Interviewer: The target is a bacterial CENP-V/GFA domain-containing protein, possibly just one domain of it, with this sequence: MLIEGRCHCGNISFSLRWEPDPEEIPARACDCSFCARHGGVWTSCPDGYLRVSVQDAALVSRYAFGTRTAEFHVCARCGVVPLVTSTIDGHGYAVVNVNVFEGVEPARLKHSAASFGEEEADVRLARRQRYWIRHVEFV

The binder is a nanobody of 119 residues, which starts as: EVQLVESGGGVVQPGGSLRLSCAASGFTLSEDFNYWYRQAAGIERELIASILDDGSIHYVDSVKGRFTISRDNSENTMYLQMNSLRAEDTGLYYCAAFFADGSFIGMYWGQGTLVTVSS

Predicted starting complex, target first:
Amino acid sequence: MLIEGRCHCGNISFSLRWEPDPEEIPARACDCSFCARHGGVWTSCPDGYLRVSVQDAALVSRYAFGTRTAEFHVCARCGVVPLVTSTIDGHGYAVVNVNVFEGVEPARLKHSAASFGEEEADVRLARRQRYWIRHVEFV
Amino acid sequence: EVQLVESGGGVVQPGGSLRLSCAASGFTLSEDFNYWYRQAAGIERELIASILDDGSIHYVDSVKGRFTISRDNSENTMYLQMNSLRAEDTGLYYCAAFFADGSFIGMYWGQGTLVTVSS
């Protein structure tokens, strides 16, 4: 299954190859203070292939807080947050915001709450290595 | 159907002990990360303990040394042994787990079991 997404202005866009085809797409609503303010809802497939395109890199704000082990990619033009990345032992991992998906039926999304603010840093990184997208390319 | 069901909550005096259980059905707990959370009245749900798929265990400072998480893989059940209970441990206790099935990765929650610590 090929999923495309973009911020509102198109500066940050991606294609996600999700294999095998999912019957349902997990949509994890994060309750951290930043995600609660912008409504971030995240998904991932560890064996998926994520290709990220940026038209103007000067219009991407990389925001980090808390343990500062992840970066939110915020479009400085339109304010939309299409993805989060974490670099662990030199390898890039990602989750994508389901709210920026194009052409995905809402009924495919299976929403759940997510609350990881109290995880120690090593547990948090282990969780990302296990569950986040591990094939990430910026073009 | 994926389910998590907590049990073992109740009323206990300060300094007492309780053992909570979280029975899983529809998936195997030991293949994924498992968690205990608690929620006191008027407070956000907080993580208190985790047991990973490799069996490694982590606690938040407020429960370290008093609470013990464990998992019985033959019963597909996770436990929280709570000792030296204090009034501030009163709350609704939830188990949670990731579940991975091929490309699908969900986060599942139980309904909670109430623990009350009072004299």

Where does it sit?

Designer: The site takes in a target helix carrying R127, R130 and Y131, the loop before it around F116, and the stretches near W18, P26 and P46. Everything said about binding comes from a prediction for the interface, so structures and outcomes alike are computed, not measured.

Interviewer: The first step pairs D53->P with Y59->N in the binder's CDR2. D53 forms a salt bridge with target R130, while Y59 only grazes target E120. What happens?

Designer: Predicted binding is greatly reduced, and the variant cannot be placed reliably. Proline removes the charge facing R130 and may distort the loop, but either mutation could be responsible. The starting design remains the baseline.

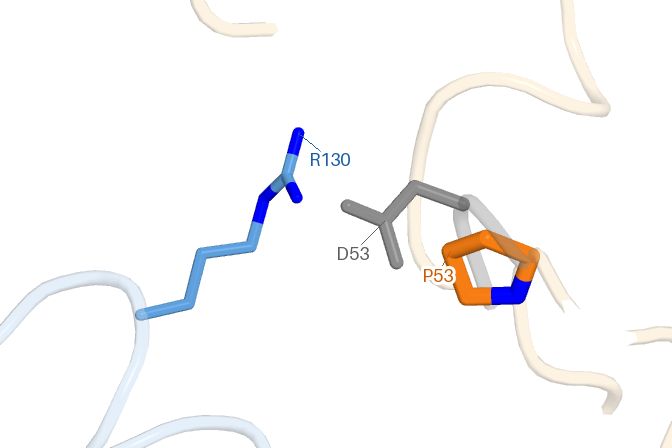
D53->P beside target R130, with the old side chain in gray, the new one in orange and the target in blue. Only one of the repeated predictions is pictured each time, with dashes for its possible hydrogen bonds; the description keeps to bonds found in a majority of the models.

Interviewer: In CDR1, F33 lies against target A126, R127, R130 and Y131, and its backbone hydrogen-bonds to Y131. What does F33->R do?

Designer: It scores far below the baseline, with no dependable pose. A likely reason is that it puts a positive charge beside the target's arginines, where a neutral ring had fitted.

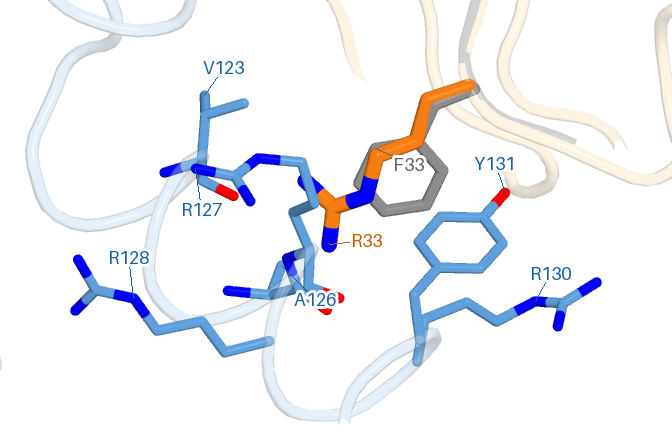
F33->R laid onto the earlier design's pose, with target A126, R127, R130 and Y131.

Interviewer: Its neighbour D32 has a salt bridge to target R130 and a hydrogen bond to target Y131. How about D32->V?

Designer: That is expected to be a much weaker binder. Its placement is uncertain, but a valine side chain can make neither interaction, which probably explains the loss.

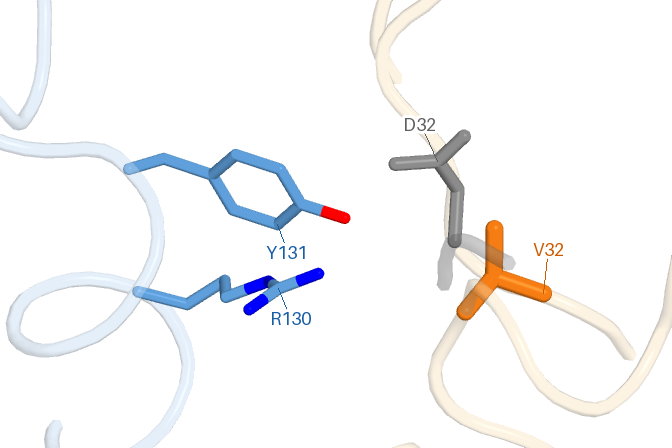
D32->V with target R130 and Y131.

Interviewer: In CDR3, S103 hydrogen-bonds to target W18 and rests against W18 and P20. What comes of S103->T?

Designer: The mutation is predicted to be deleterious, and no clear pose emerges. Threonine keeps the hydroxyl, so its extra methyl may crowd the spot or alter the loop's shape.

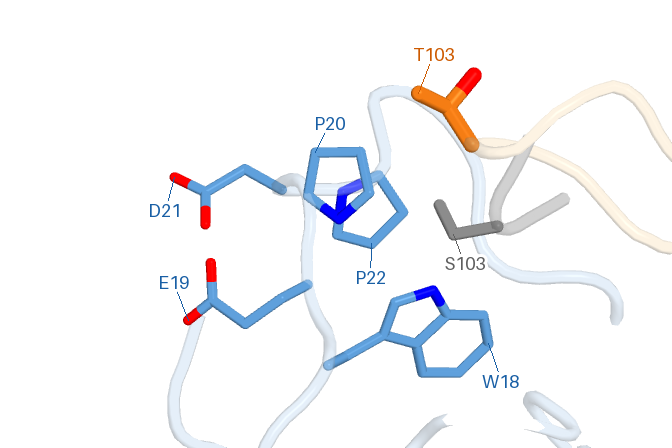
S103->T beside the target stretch from W18 to P22.

Interviewer: And S103->G, at the same contact with target W18 and P20?

Designer: Predicted binding is sharply reduced, again without a trustworthy pose. Glycine loses the hydroxyl and loosens the backbone. Taken with threonine, this suggests the position needs a side chain both small and polar. The baseline is still the starting design.

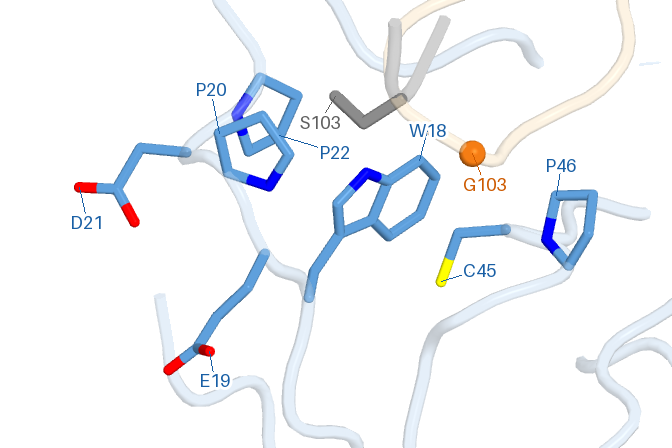
S103->G laid onto the earlier design's pose, with target W18, P20 and P46.

Interviewer: Next come A100->Y and I105->V together in CDR3. A100 has no consistent target contact. I105 leans on target P46 and Y131, and its backbone hydrogen-bonds to target R28.

Designer: The modelled interface improves, and both mutations enter the baseline. Y100 reaches target P46 and Y131 and hydrogen-bonds to target D47. V105 stays against P46 and Y131 but lacks the bond to R28. Tyrosine plausibly fills unused space, though this step cannot divide the credit.

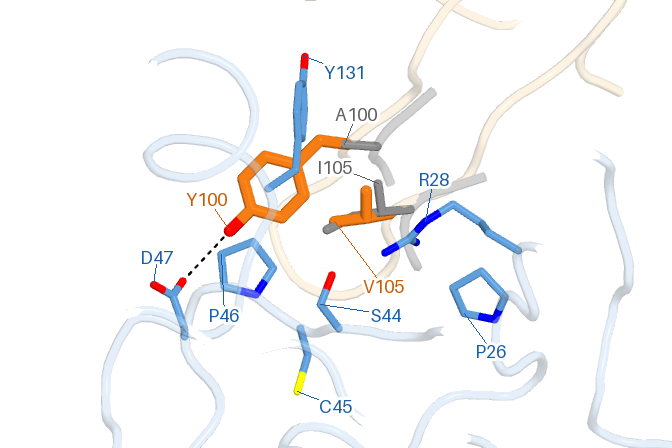
A100->Y and I105->V with target R28, P46, D47 and Y131.

Interviewer: With V105 sitting on target P46 and Y131, what does V105->D give?

Designer: A variant that scores far below the new baseline and has no settled position. Proline and tyrosine rings suit a nonpolar partner such as valine or isoleucine, and burying a carboxylate against them is probably costly.

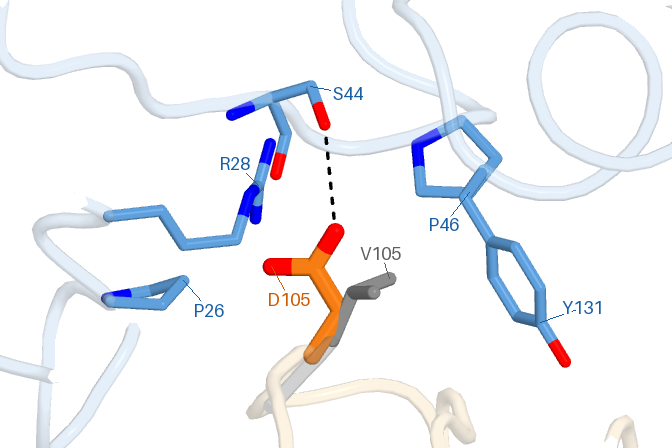
V105->D with target P26, R28, P46 and Y131.

Interviewer: Y100 touches those same target rings and bonds to target D47. What about Y100->L?

Designer: It is predicted to be strongly deleterious, and its contacts cannot be read with confidence. Leucine is hydrophobic, but it lacks the flat ring and the hydroxyl, either of which may matter.

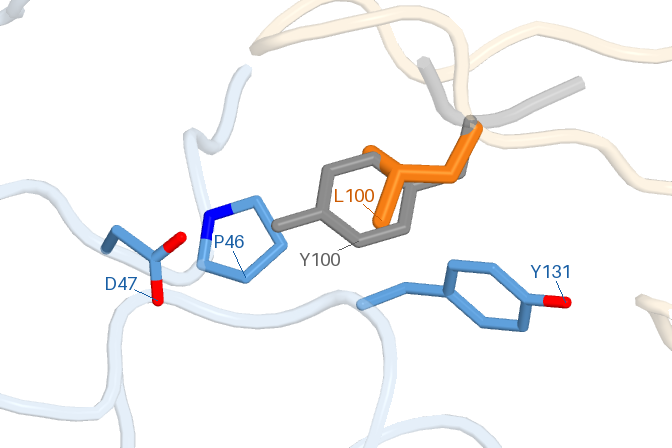
Y100->L with target P46, D47 and Y131.

Interviewer: And Y100->V, facing the same target P46, D47 and Y131?

Designer: This too is expected to be a much weaker binder, with an unresolved pose. Valine is shorter still and cannot replace the bond to D47. Both replacements suggest that tyrosine supplies more than a greasy surface, and Y100 stays.

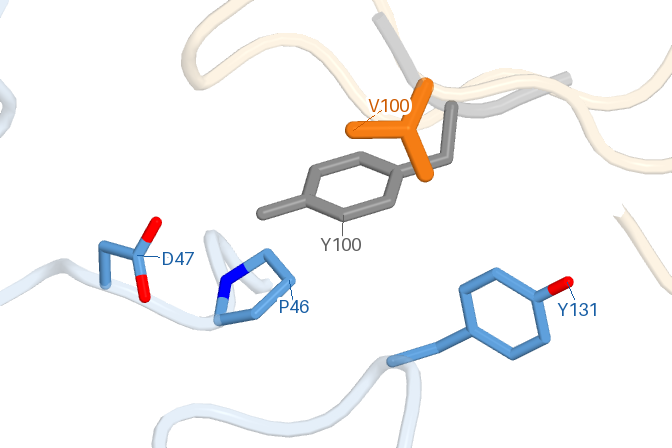
Y100->V with target P46, D47 and Y131.

Interviewer: G106 in CDR3 only brushes target P26. How does G106->E fare?

Designer: Predicted binding is improved, so E106 joins the baseline. It makes light contact with target P26, R28, K110 and S112. Binder S103 gains a hydrogen bond to the backbone of target P20, and the backbone of V105 gains one to R28. Meanwhile, binder Y100 comes off target Y131, and binder W109 loses its bond to the backbone of target A113. An acid may suit the nearby R28 and K110, but no salt bridge appears, so the benefit could also come from the loop resettling.

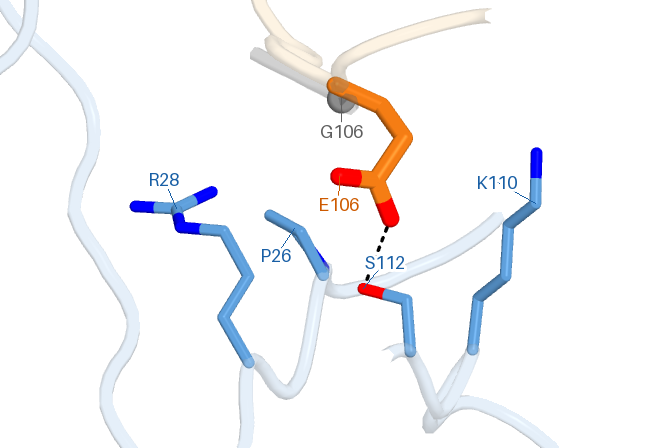
G106->E with target P26, R28, K110 and S112.

Interviewer: Another CDR3 glycine, G102, skims target E19 and P20. What follows from G102->N?

Designer: It scores far below the baseline, and no reliable pose is available to explain why. The loop may need glycine's small size or backbone freedom here.

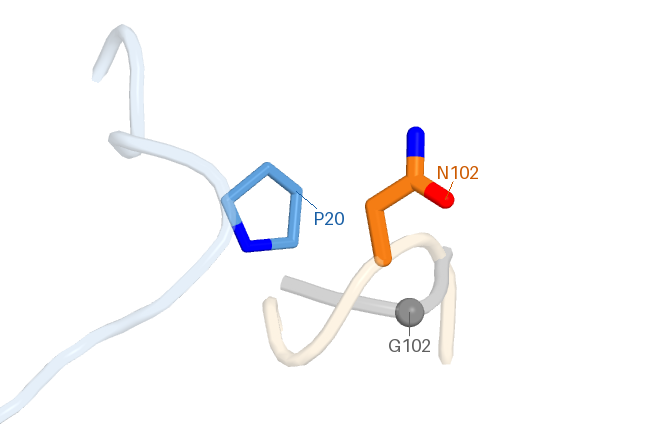
G102->N beside target P20.

Interviewer: Binder F104 lies along target E24, I25 and P26. What about F104->Y?

Designer: This is expected to be a stronger binder, and it becomes the baseline. Y104 covers the same target residues, so the contacts do not explain the gain. Perhaps a hydroxyl suits a partly exposed ring.

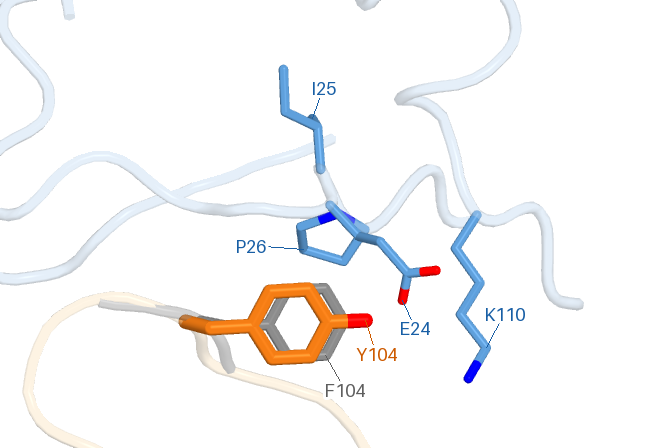
F104->Y with target E24, I25, P26 and K110.

Interviewer: In this baseline, Y35 in CDR1 has only glancing contact with target F116, E119 and R127. What does Y35->D do?

Designer: Predicted binding is greatly reduced, and the binder's placement becomes doubtful. Aspartate may be repelled by target E119, or the lost ring may have supported the binder's own structure.

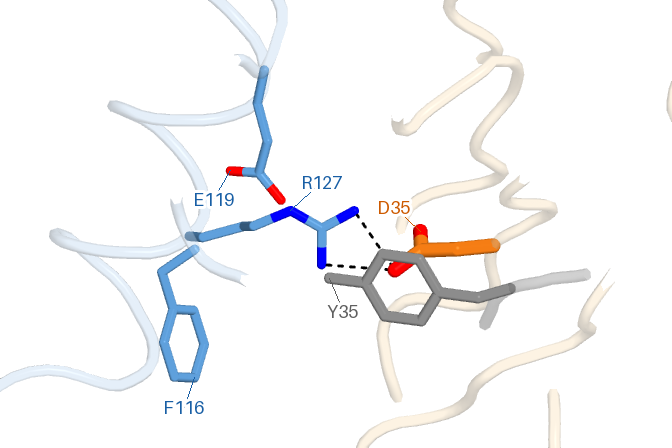
Y35->D with target F116, E119 and R127.

Interviewer: Now F33->M comes with Y104->H. F33 still sits on target A126, R127, R130 and Y131, and Y104 on target E24, I25 and P26.

Designer: The modelled interface deteriorates badly. M33 keeps R127 and Y131, including the backbone bond, but loses A126 and R130. H104 rests on target W18 and P26. Elsewhere, binder Y100 stops pressing against target D47, and binder S103 loses a hydrogen bond to W18. Poorer coverage of the helix and a shifted CDR3 could both contribute, and neither mutation is kept.

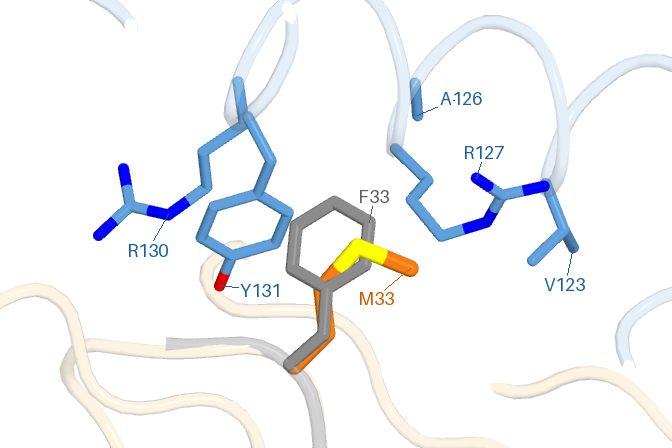
F33->M with target A126, R127, R130 and Y131.

Interviewer: G102->N comes up again, now on the baseline containing Y104, where G102 lightly touches target E19, P20 and D47. What is the result?

Designer: It is predicted to be deleterious. N102 settles against P20, but binder S103 loses its hydrogen bonds to target W18, and binder Y100 its close fit to D47. Binder E106 also ends up near the like charge of target E24. The new contact seems to come at the expense of the surrounding loop, so glycine stays.

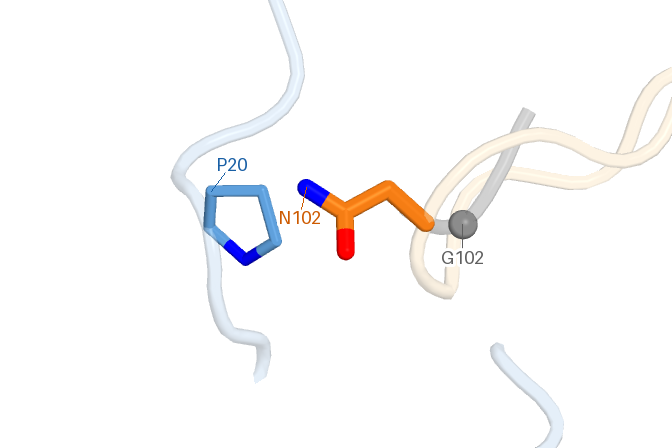
G102->N with target P20.

Interviewer: What about F33->Y, at the ring covering target A126, R127, R130 and Y131?

Designer: It scores far below the baseline. Y33 retains those contacts and adds a hydrogen bond to the backbone of A126, while binder Y100 loses its close fit to target D47. That hardly accounts for so large a drop. Since arginine also does poorly, a polar group may be unwelcome here.

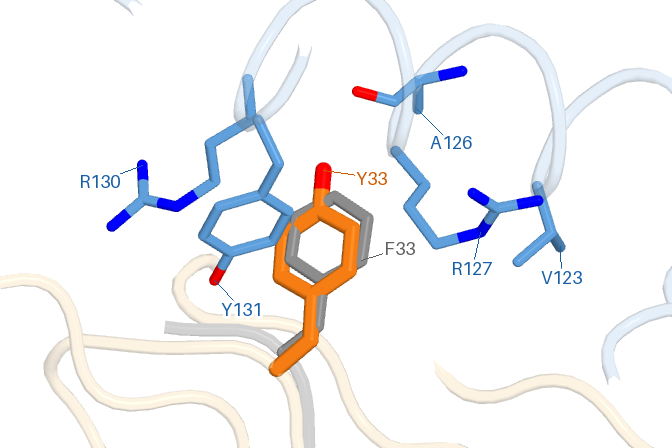
F33->Y with target A126, R127, R130 and Y131.

Interviewer: Binder D32 still has its salt bridge to target R130 and its hydrogen bond to target Y131. How does D32->E compare?

Designer: The mutation is predicted to be beneficial and is carried forward. E32 keeps both interactions, and binder Y100 gains a hydrogen bond to the backbone of target D47. The longer acid may hold R130 while letting the binder sit more comfortably. Set beside valine, it points to the carboxylate as the important feature.

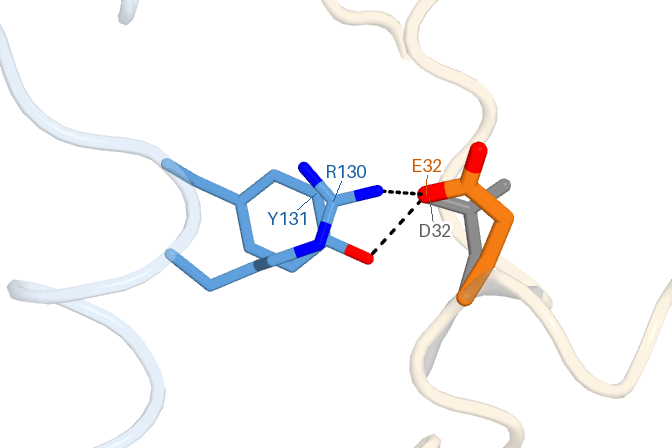
D32->E with target R130 and Y131.

Interviewer: Which design comes out best overall?

Designer: The one carrying D32->E, A100->Y, F104->Y, I105->V and G106->E. It is expected to be a much stronger binder than the start, and its interface is modelled with confidence. Its sequence is: EVQLVESGGGVVQPGGSLRLSCAASGFTLSEEFNYWYRQAAGIERELIASILDDGSIHYVDSVKGRFTISRDNSENTMYLQMNSLRAEDTGLYYCAAFFYDGSYVEMYWGQGTLVTVSS

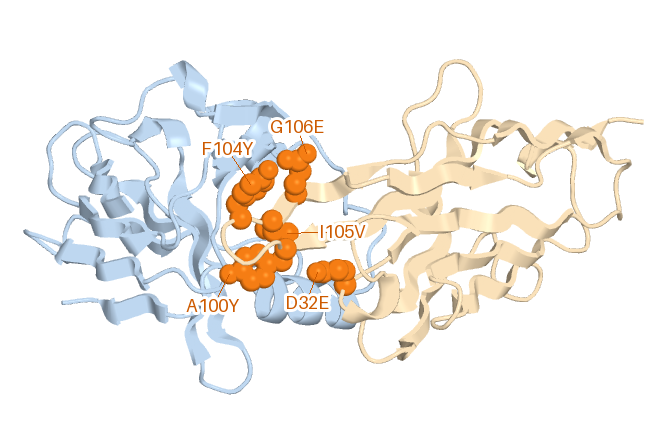
The whole final complex, with the target in pale blue, the binder in pale orange and the side chains that differ from the start as orange spheres.

Interviewer: So what does this target want from a binder?

Designer: At the target helix, the predictions favor acids around R130 and aromatic rings against R127 and Y131. That means an acid at binder position 32, preferably glutamate, and phenylalanine at 33. Binder D53 and F98 add to this patch, while binder H58 and K64 engage target E120, though none of these is changed on its own. Tyrosine is worth keeping at binder position 35, against target F116.

In CDR3, they favor tyrosine at 100 for target P46 and D47, and a nonpolar side chain such as valine at 105 for target P46 and Y131. Near target W18 and P20 the loop does best with small residues, glycine at 102 and serine at 103. Tyrosine at 104, over target P26, and glutamate at 106 are also preferred, for less certain reasons.

They disfavor removing the acid at binder position 32, putting arginine or tyrosine at 33, placing aspartate at 35 or 105, trading Y100 for leucine or valine, enlarging G102, and either enlarging or trimming S103. An added contact is not enough to justify a mutation, since it can accompany a poorer modelled interface overall.